Mutating a nanobody against a Sesamum pentatricopeptide repeat-containing protein

The target was a pentatricopeptide repeat-containing protein from Sesamum, or possibly one domain of it.

Target sequence: MINQGLRPDVVTYNNLISGLCKMQRIQEAYNLFEKLESEGVRPDTITYNILIGYYCKAGLFEQAYALLDRGVASGLTPNTVTWHILVTNLLKRVTRRVEYRSDLN

Starting nanobody, numbered sequentially rather than by an antibody scheme: QVQLQESGGGLVQAGGSLRLSCAASGNTGSIDFRGWYRQAPGKEREFVAGIIRSFRGYADSVKGRFTISRDNAKNTVYLQMNSLKPEDTAVYYCAAVVLEPERVYWGQGTQVTVSS

Computed backbone of the complex, before any changes:
């Protein structure tokens, strides 16, 4: 089937990638991300934040860090949302409560 | 287990500078994240700056004024705070996150007070 004559923009790809991630189809989401780049559509910070977030939720932090590296190499600067995603998922992975108790140390 | 000790806080006039230090000791080889949070009275603790691997990140409110750096030989992370404003007044906490075992470690905090 012919494409609709217009290349999907980054917003369209971001929505599709997010939808696949929500259905826990992360490999398909990554494949779509790779297709976006091969078609000359530049991923934006939202694209990377979506993928980084879902890799972190799955505990795949090395893959999330690799995506961060790739985004920076492409000229993107991680924003406050990027760092919130990374830190929040790291903290959720370990514990939601941090107790300052001297008797626990 | 990781222990974190902040130092370098204090009282400074607006426009001034401070450098915070966070020394880590114990089993530091598997730390994935080092960073700084702050908590002003009546507010929730908020992210200030962090390091993951070679990447540094900053809250929008501190970009261009604060610089995070690391000295691996001393297991110490620094926060250089320039052009300080009264709204930067807070207790600053350093944090370290380890994924194996999965733990977050906090320092005791250091007070930064910026007067007008």
């Amino acid at each position: 089937m012919i494409n609709q004559g217009l290349r999907p923009d980054v917003v369209t790809y971001n929505n599709l990638i997010s939808g696949l991630c929500k259905m826990q189809r992360i490999q398909e989401a990554y494949n779509l991300f790779e297709k976006l780049e091969s078609e000359g559509v530049r991923p934006d910070t939202i694209t990377y934040n979506i993928l980084i977030g879902y890799y972190c939720k799955a505990g795949l932090f090395e893959q999330a860090y690799a995506l961060l590296d790739r985004g920076v190499a492409s000229g993107l600067t991680p924003n406050t949302v990027t760092w919130h995603i990374l830190v929040t998922n790291l903290l959720k992975r370990v514990t939601r409560r941090v107790e300052y108790r001297s008797d626990l140390n | 287990q990781v222990q974190l000790q902040e130092s370098g806080g204090g009282l400074v006039q607006a426009g001034g500078s401070l450098r915070l230090s966070c020394a880590a000791s114990g089993n530091t080889g598997s730390i994935d994240f080092r960073g700084w949070y702050r908590q002003a009275p009546g507010k929730e603790r908020e992210f200030v700056a962090g390091i993951i691997r070679s990447f540094r990140g900053y809250a929008d409110s501190v970009k261009g004024r604060f610089t995070i750096s690391r000295d691996n030989a001393k297991n110490t992370v620094y926060l250089q705070m320039n052009s300080l404003k009264p709204e930067d007044t807070a207790v600053y906490y350093c944090a370290a996150v380890v994924l194996e075992p999965e733990r977050v470690y906090w320092g005791q905090g250091t007070q930064v007070t910026v007067s007008s």

Every structure and outcome here came from computational prediction, not from measurement in an assay.

1. The first variant was F55K+V104W. In the starting design, the binder's F55 in CDR2 lay against target L68, D69 and V72, and its V104 in CDR3 against target L91 and V94. The prediction placed the pair below the starting design, which remained the incumbent. The variant could not be positioned reliably. A charge among greasy side chains or a bulky ring replacing valine could each have been responsible.

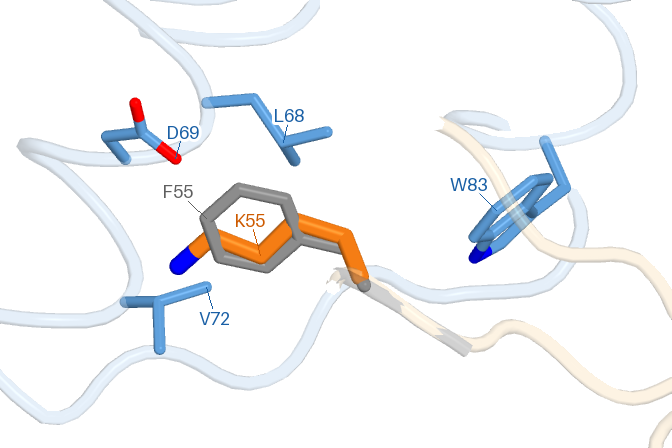
F55K laid onto the earlier design's pose near target L68, D69, V72 and W83, with the old side chain gray, the new one orange and target residues blue. Here and below, any dashes link polar atoms that lie close in one sampled model; the description keeps to bonds found in a majority of the models.

2. F33Y+R53H changed CDR1 and CDR2 together. The binder's F33 had touched target W83 and V87, while its R53 had rested on target Y65 and formed salt bridges with E62 and D69. Predicted binding improved greatly, and this variant became the incumbent. Y33 additionally reached target L90, and H53 lay against Y65 and hydrogen-bonded to D69. Elsewhere, binder D32 gained a hydrogen bond to Y65, and both D32 and I52 met L90. Binder Y37 left V87, F55 left D69, and D60 lost its hydrogen bond to target T80. Closer packing around L90 may have outweighed the losses, but neither mutation could be credited alone.

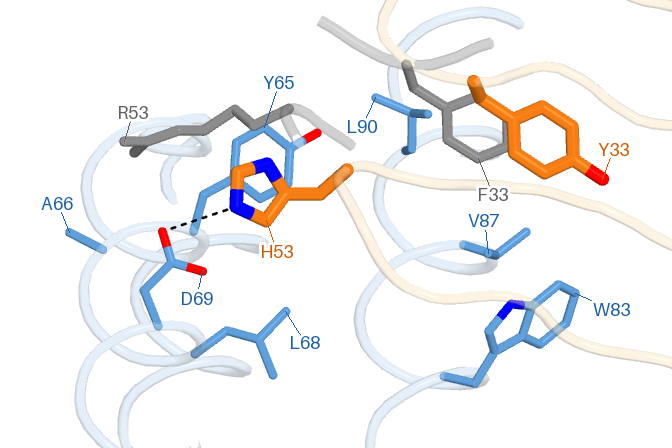
F33Y+R53H with target Y65, D69, W83, V87 and L90.

3. L99R put a charge in CDR3, where the binder's leucine had contacted target F61 and L90. The thing to know about L99R is that it weakened the predicted interaction. Arginine kept both contacts and added a salt bridge to target E62, while binder D32 traded packing against L90 for packing against Y65. The new bridge probably did not repay the cost of bringing a charge into a hydrophobic patch.

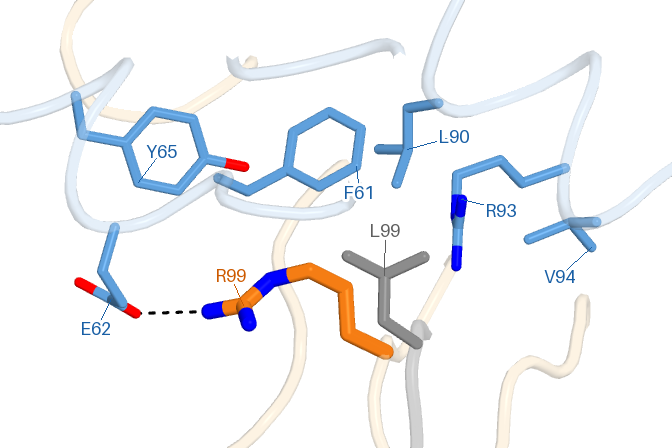
L99R with target F61, E62, L90 and R93.

4. G50F+E102D combined a CDR2 mutation with one in CDR3. The binder's G50 had only grazed target W83, and its E102 had formed a salt bridge with target R93 and lain against R97. The computed ranking put this pair far below the incumbent, with no trustworthy binding geometry. Phenylalanine may have crowded W83, or the shorter aspartate may have fallen short of R93.

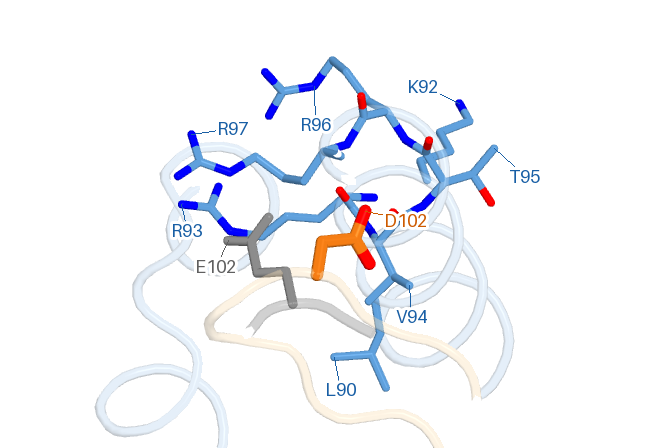
E102D laid onto the earlier design's pose near target R93, V94 and R97.

5. E102N alone replaced the binder glutamate that paired with target R93 and touched R97. Predicted binding fell sharply, and the model no longer settled on a placement. Asparagine is both shorter and neutral, so the result suggested that charge, reach or both mattered beside these arginines.

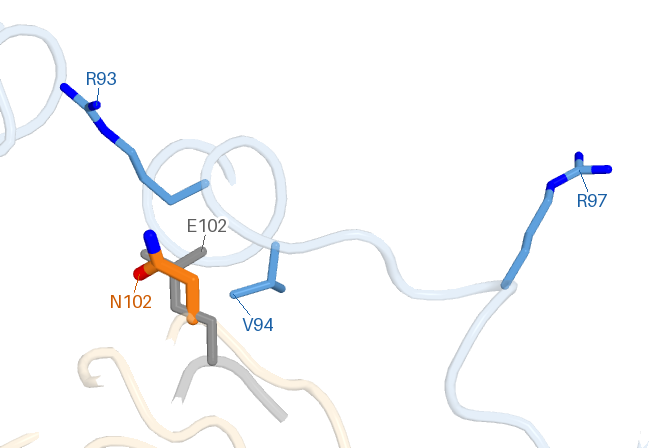
E102N with target R93, V94 and R97.

6. I52L+F55E altered two CDR2 residues. The binder's I52 had nestled among target Y65, W83, L86, V87 and L90, and its F55 by now lay against target P78, T82 and W83. Together the mutations greatly weakened the modelled interaction and left the complex uncertain. Glutamate on a largely nonpolar surface was a plausible cause, though leucine's different branching could also have spoiled a close fit.

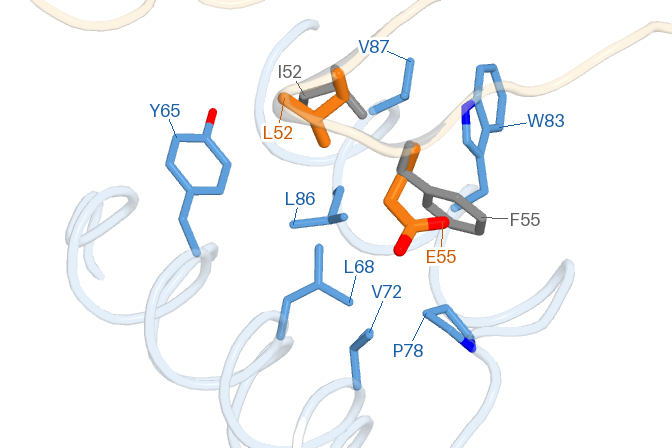
I52L+F55E laid onto the earlier design's pose near target Y65, P78, W83, L86 and V87.

7. G50A added just a methyl group where the binder's glycine had skimmed target W83. The prediction ranked it far below the incumbent and offered no dependable placement. So faint a contact did not explain the loss. Glycine may have left necessary room for W83 or allowed a particular backbone shape, either of which would also fit the earlier G50F result.

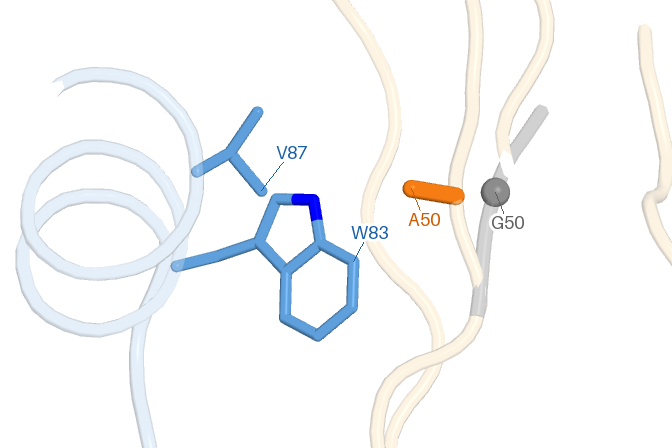
G50A with target W83 and V87.

8. H53R+E102R restored the original arginine in CDR2 and reversed a charge in CDR3. The binder's H53 had touched target Y65 and hydrogen-bonded to D69, while its E102 had engaged target R93 and R97. Computed binding was much reduced, and the nanobody shifted on the target. R53 kept Y65 and formed a salt bridge with D69. R102 touched target F61 and hydrogen-bonded to the N89 backbone, but sat near the like-charged R93. Binder D32 lost target L90 and binder V97 lost V94, although Y37 gained L91. Repulsion in place of a salt bridge probably contributed, but the two mutations were not separated.

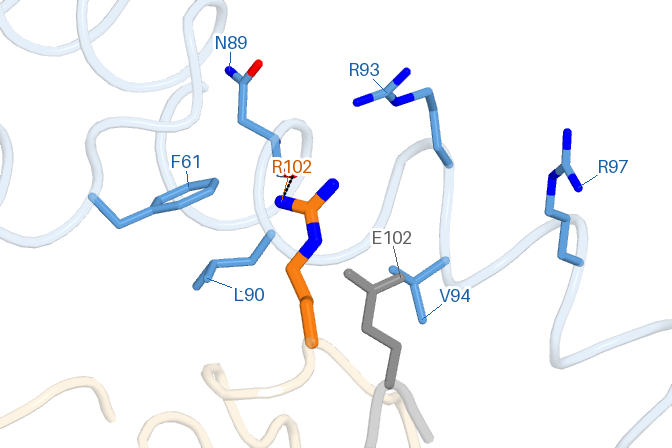
E102R with target F61, N89, R93 and R97.

9. Y33L removed the binder's CDR1 ring that had covered target W83, V87 and L90. This mutation weakened the predicted interaction severely, and no credible arrangement emerged. Leucine is hydrophobic too, so greasiness alone seemed insufficient. The site probably needed the broad, flat face that tyrosine and the original phenylalanine both offered.

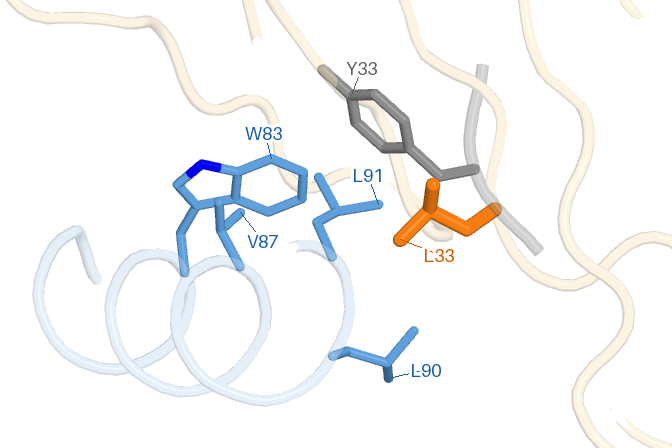
Y33L with target W83, V87, L90 and L91.

10. V104I lengthened the binder's CDR3 valine, which had touched target V94, by one carbon. The computed ranking put it above the incumbent, and it was carried forward alongside F33Y+R53H. I104 still contacted only V94, while binder D32 gained packing against target Y65. The contacts explained little, although isoleucine may have covered V94 more fully while keeping valine's branching near the backbone.

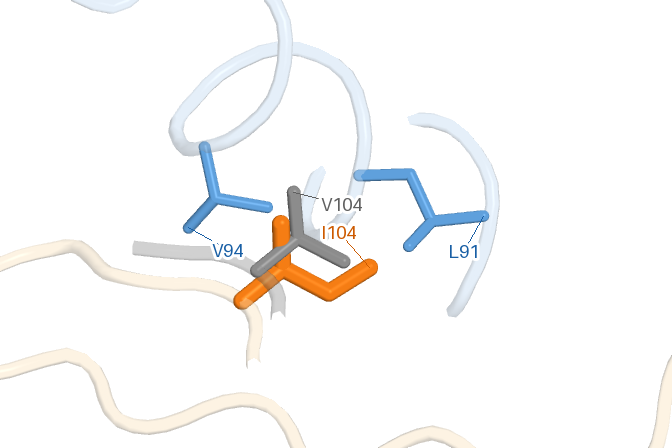
V104I with target L91 and V94.

11. Y33T put a small polar residue in place of the binder tyrosine lying across target W83, V87 and L90. Predicted binding dropped steeply, and the nanobody's position became uncertain. Threonine retained a hydroxyl group, but on a side chain probably far too short to span those residues.

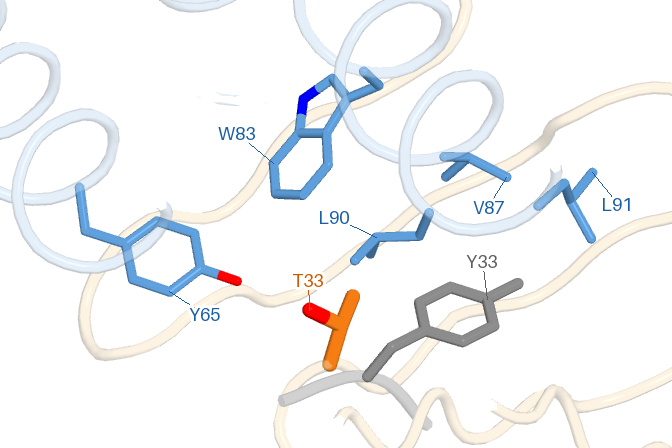
Y33T with target Y65, W83, V87 and L90.

12. Y33V placed a small nonpolar residue at the same binder position, again replacing the ring against target W83, V87 and L90. It too greatly weakened the modelled interaction, leaving no reliable complex. Valine resembles threonine in shape but lacks its hydroxyl, so polarity was unlikely to be the whole problem. Leucine, threonine and valine all pointed to a need for an aromatic ring.

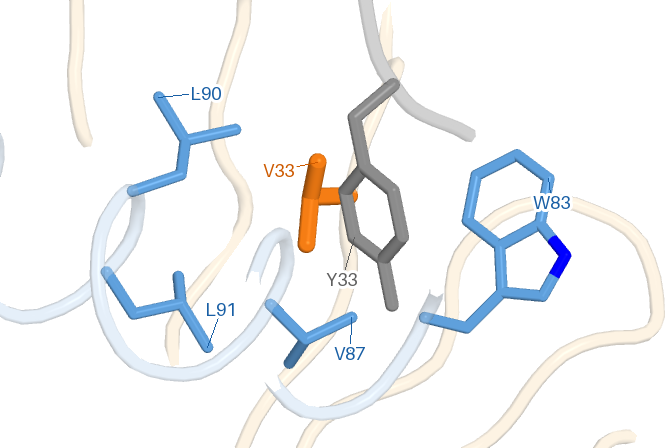
Y33V with target W83, V87, L90 and L91.

13. I52Y+V97L enlarged two binder residues. I52 in CDR2 had contacted target Y65, W83, L86, V87 and L90, and V97 in CDR3 had contacted target L90 and V94. The prediction placed this variant far below the incumbent and could not seat it convincingly. Both positions bordered L90, so extra bulk at either may have overfilled an already snug region.

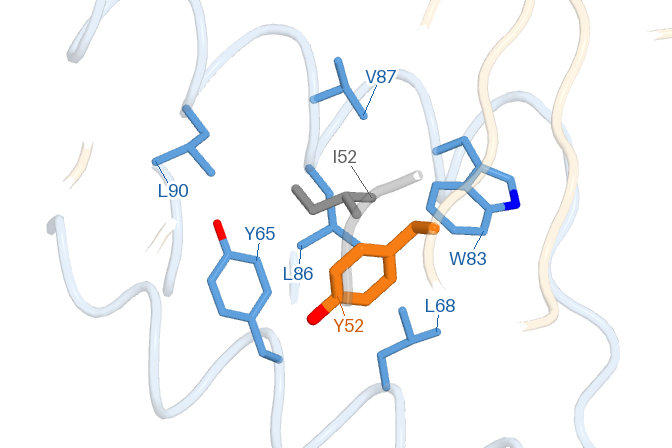
I52Y with target Y65, W83, L86, V87 and L90.

14. F55L exchanged the binder's CDR2 ring, which had rested on target P78, T82 and W83, for an aliphatic side chain. Predicted binding improved, and F55L joined the incumbent. Leucine kept all those contacts and added target L68. Unlike position 33, this site apparently did not need a ring, and a smaller, branched hydrophobe may have fitted its contours better.

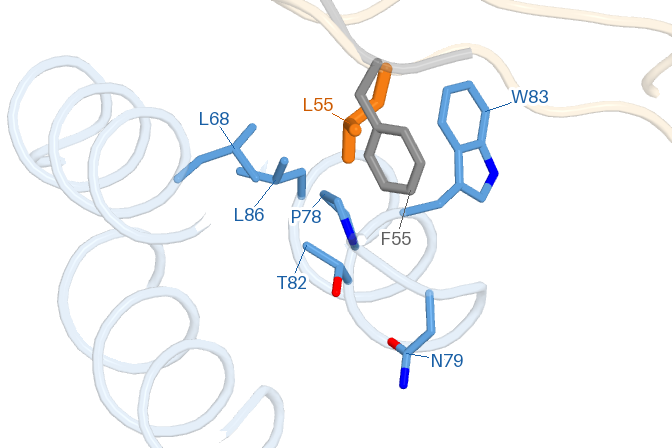
F55L with target L68, P78, T82 and W83.

15. H53R+E102N revisited the binder's H53, which lay against target Y65 and hydrogen-bonded to D69, and its E102, which paired with target R93 and touched R97. The combination weakened the predicted interaction. R53 contacted Y65 and L68 and formed a salt bridge with D69, while N102 merely touched R93. Binder L99 gained R93, but Y33 lost a contact with L91 and I52 lost L86 and V87. The missing R93 bridge and looser central packing were likely costs. E102N had been more disruptive alone, though in an earlier design, so its effect seemed to depend on the surrounding mutations.

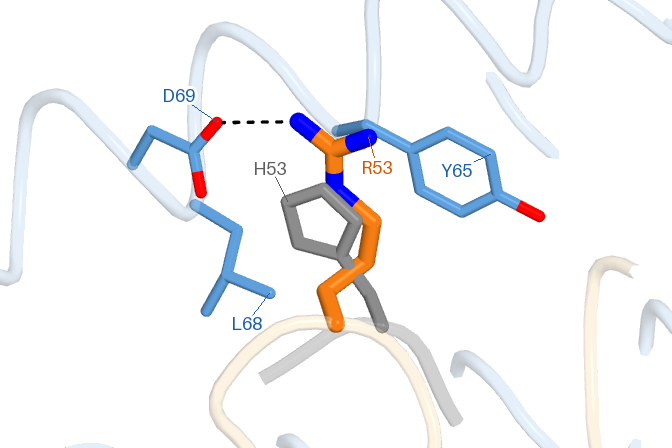
H53R with target Y65, L68 and D69.

16. L99F introduced a ring where the binder's CDR3 leucine had met target F61 and L90. It ranked far below the incumbent in the prediction, with no well-defined binding mode. Although aromatic rings can stack favorably, this one may have been too wide and rigid for the space beside F61. The flexible arginine tried earlier had at least preserved those contacts.

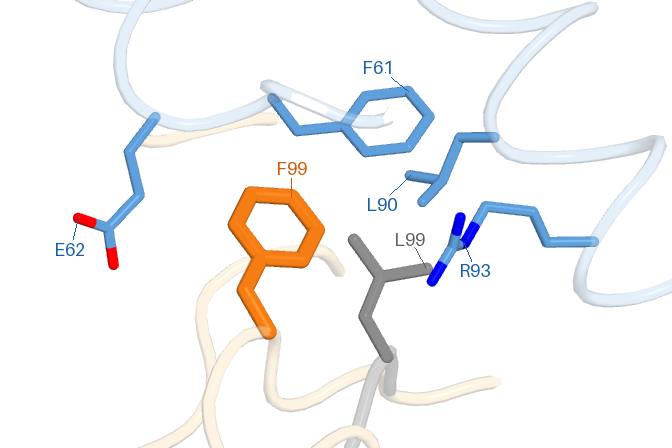
L99F with target F61, E62, L90 and R93.

17. L55E+R103K changed the binder's L55, which lay against target L68, P78, T82 and W83, and its R103 in CDR3, which only brushed target V94. Computed binding was greatly reduced, and the placement became unreliable. Burying glutamate was the likelier cause, since R103K conserved the charge at a marginal contact. However, no charged residue was tested alone at position 55.

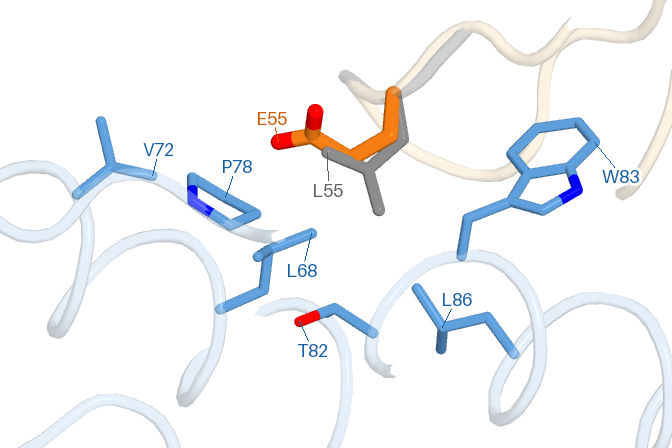
L55E laid onto the earlier design's pose near target L68, P78, T82 and W83.

18. I52S put a small polar side chain where the binder's isoleucine had contacted target Y65, W83, L86, V87 and L90. It severely weakened the predicted interaction, and the model found no convincing fit. Serine probably left a gap in this hydrophobic cluster. With the leucine and tyrosine variants, this suggested a preference for isoleucine's size and shape, although only serine had been tested alone.

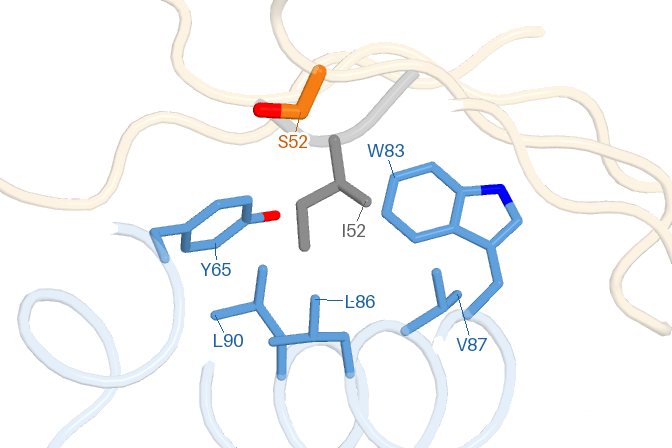
I52S with target Y65, W83, L86, V87 and L90.

The best design overall carried F33Y+R53H+F55L+V104I. It ranked far above the starting nanobody in predicted binding, and its interface was modelled with confidence.

Final sequence: QVQLQESGGGLVQAGGSLRLSCAASGNTGSIDYRGWYRQAPGKEREFVAGIIHSLRGYADSVKGRFTISRDNAKNTVYLQMNSLKPEDTAVYYCAAVVLEPERIYWGQGTQVTVSS

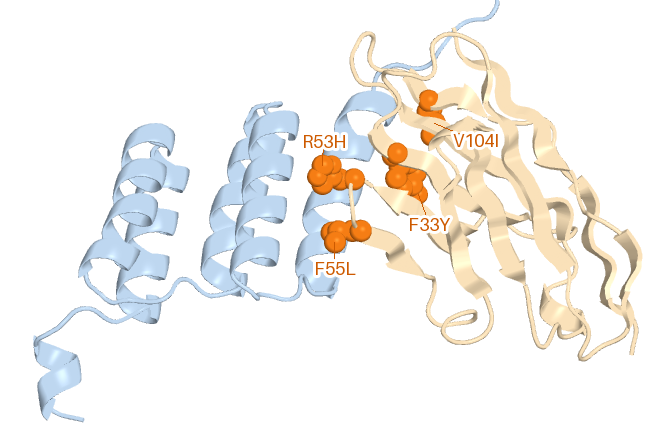
The whole final complex, with the target pale blue, the binder pale orange and the side chains that differ from the start as orange spheres.

The predictions favored a binder that closely covered the target's hydrophobic helical surface around W83, L86, V87 and L90. Binder positions 33 and 52 carried the center, with an aromatic ring preferred at 33 and isoleucine at 52. Framework F47 also lay against W83, and position 50 did best as glycine. Around them, medium-sized aliphatic side chains suited the target: binder L55 against L68, P78, T82 and W83, binder L99 against F61 and L90, binder V97 against L90 and V94, and binder I104 against V94.

At the polar edges, the predictions favored glutamate at binder position 102 to pair with target R93. They also favored histidine at 53, hydrogen-bonded to target D69, though it was never assessed apart from other mutations. Binder D32 added a hydrogen bond to target Y65 despite lying near the like-charged E62.

The changes to avoid, by these predictions, were losing the ring at 33, shrinking 52, adding a side chain at 50, and putting a ring or a positive charge at 99. Removing the negative charge at 102 was also disfavored, as, less certainly, was a charge at 55. A new salt bridge did not in itself make a better design, and a close nonpolar fit appeared to matter more.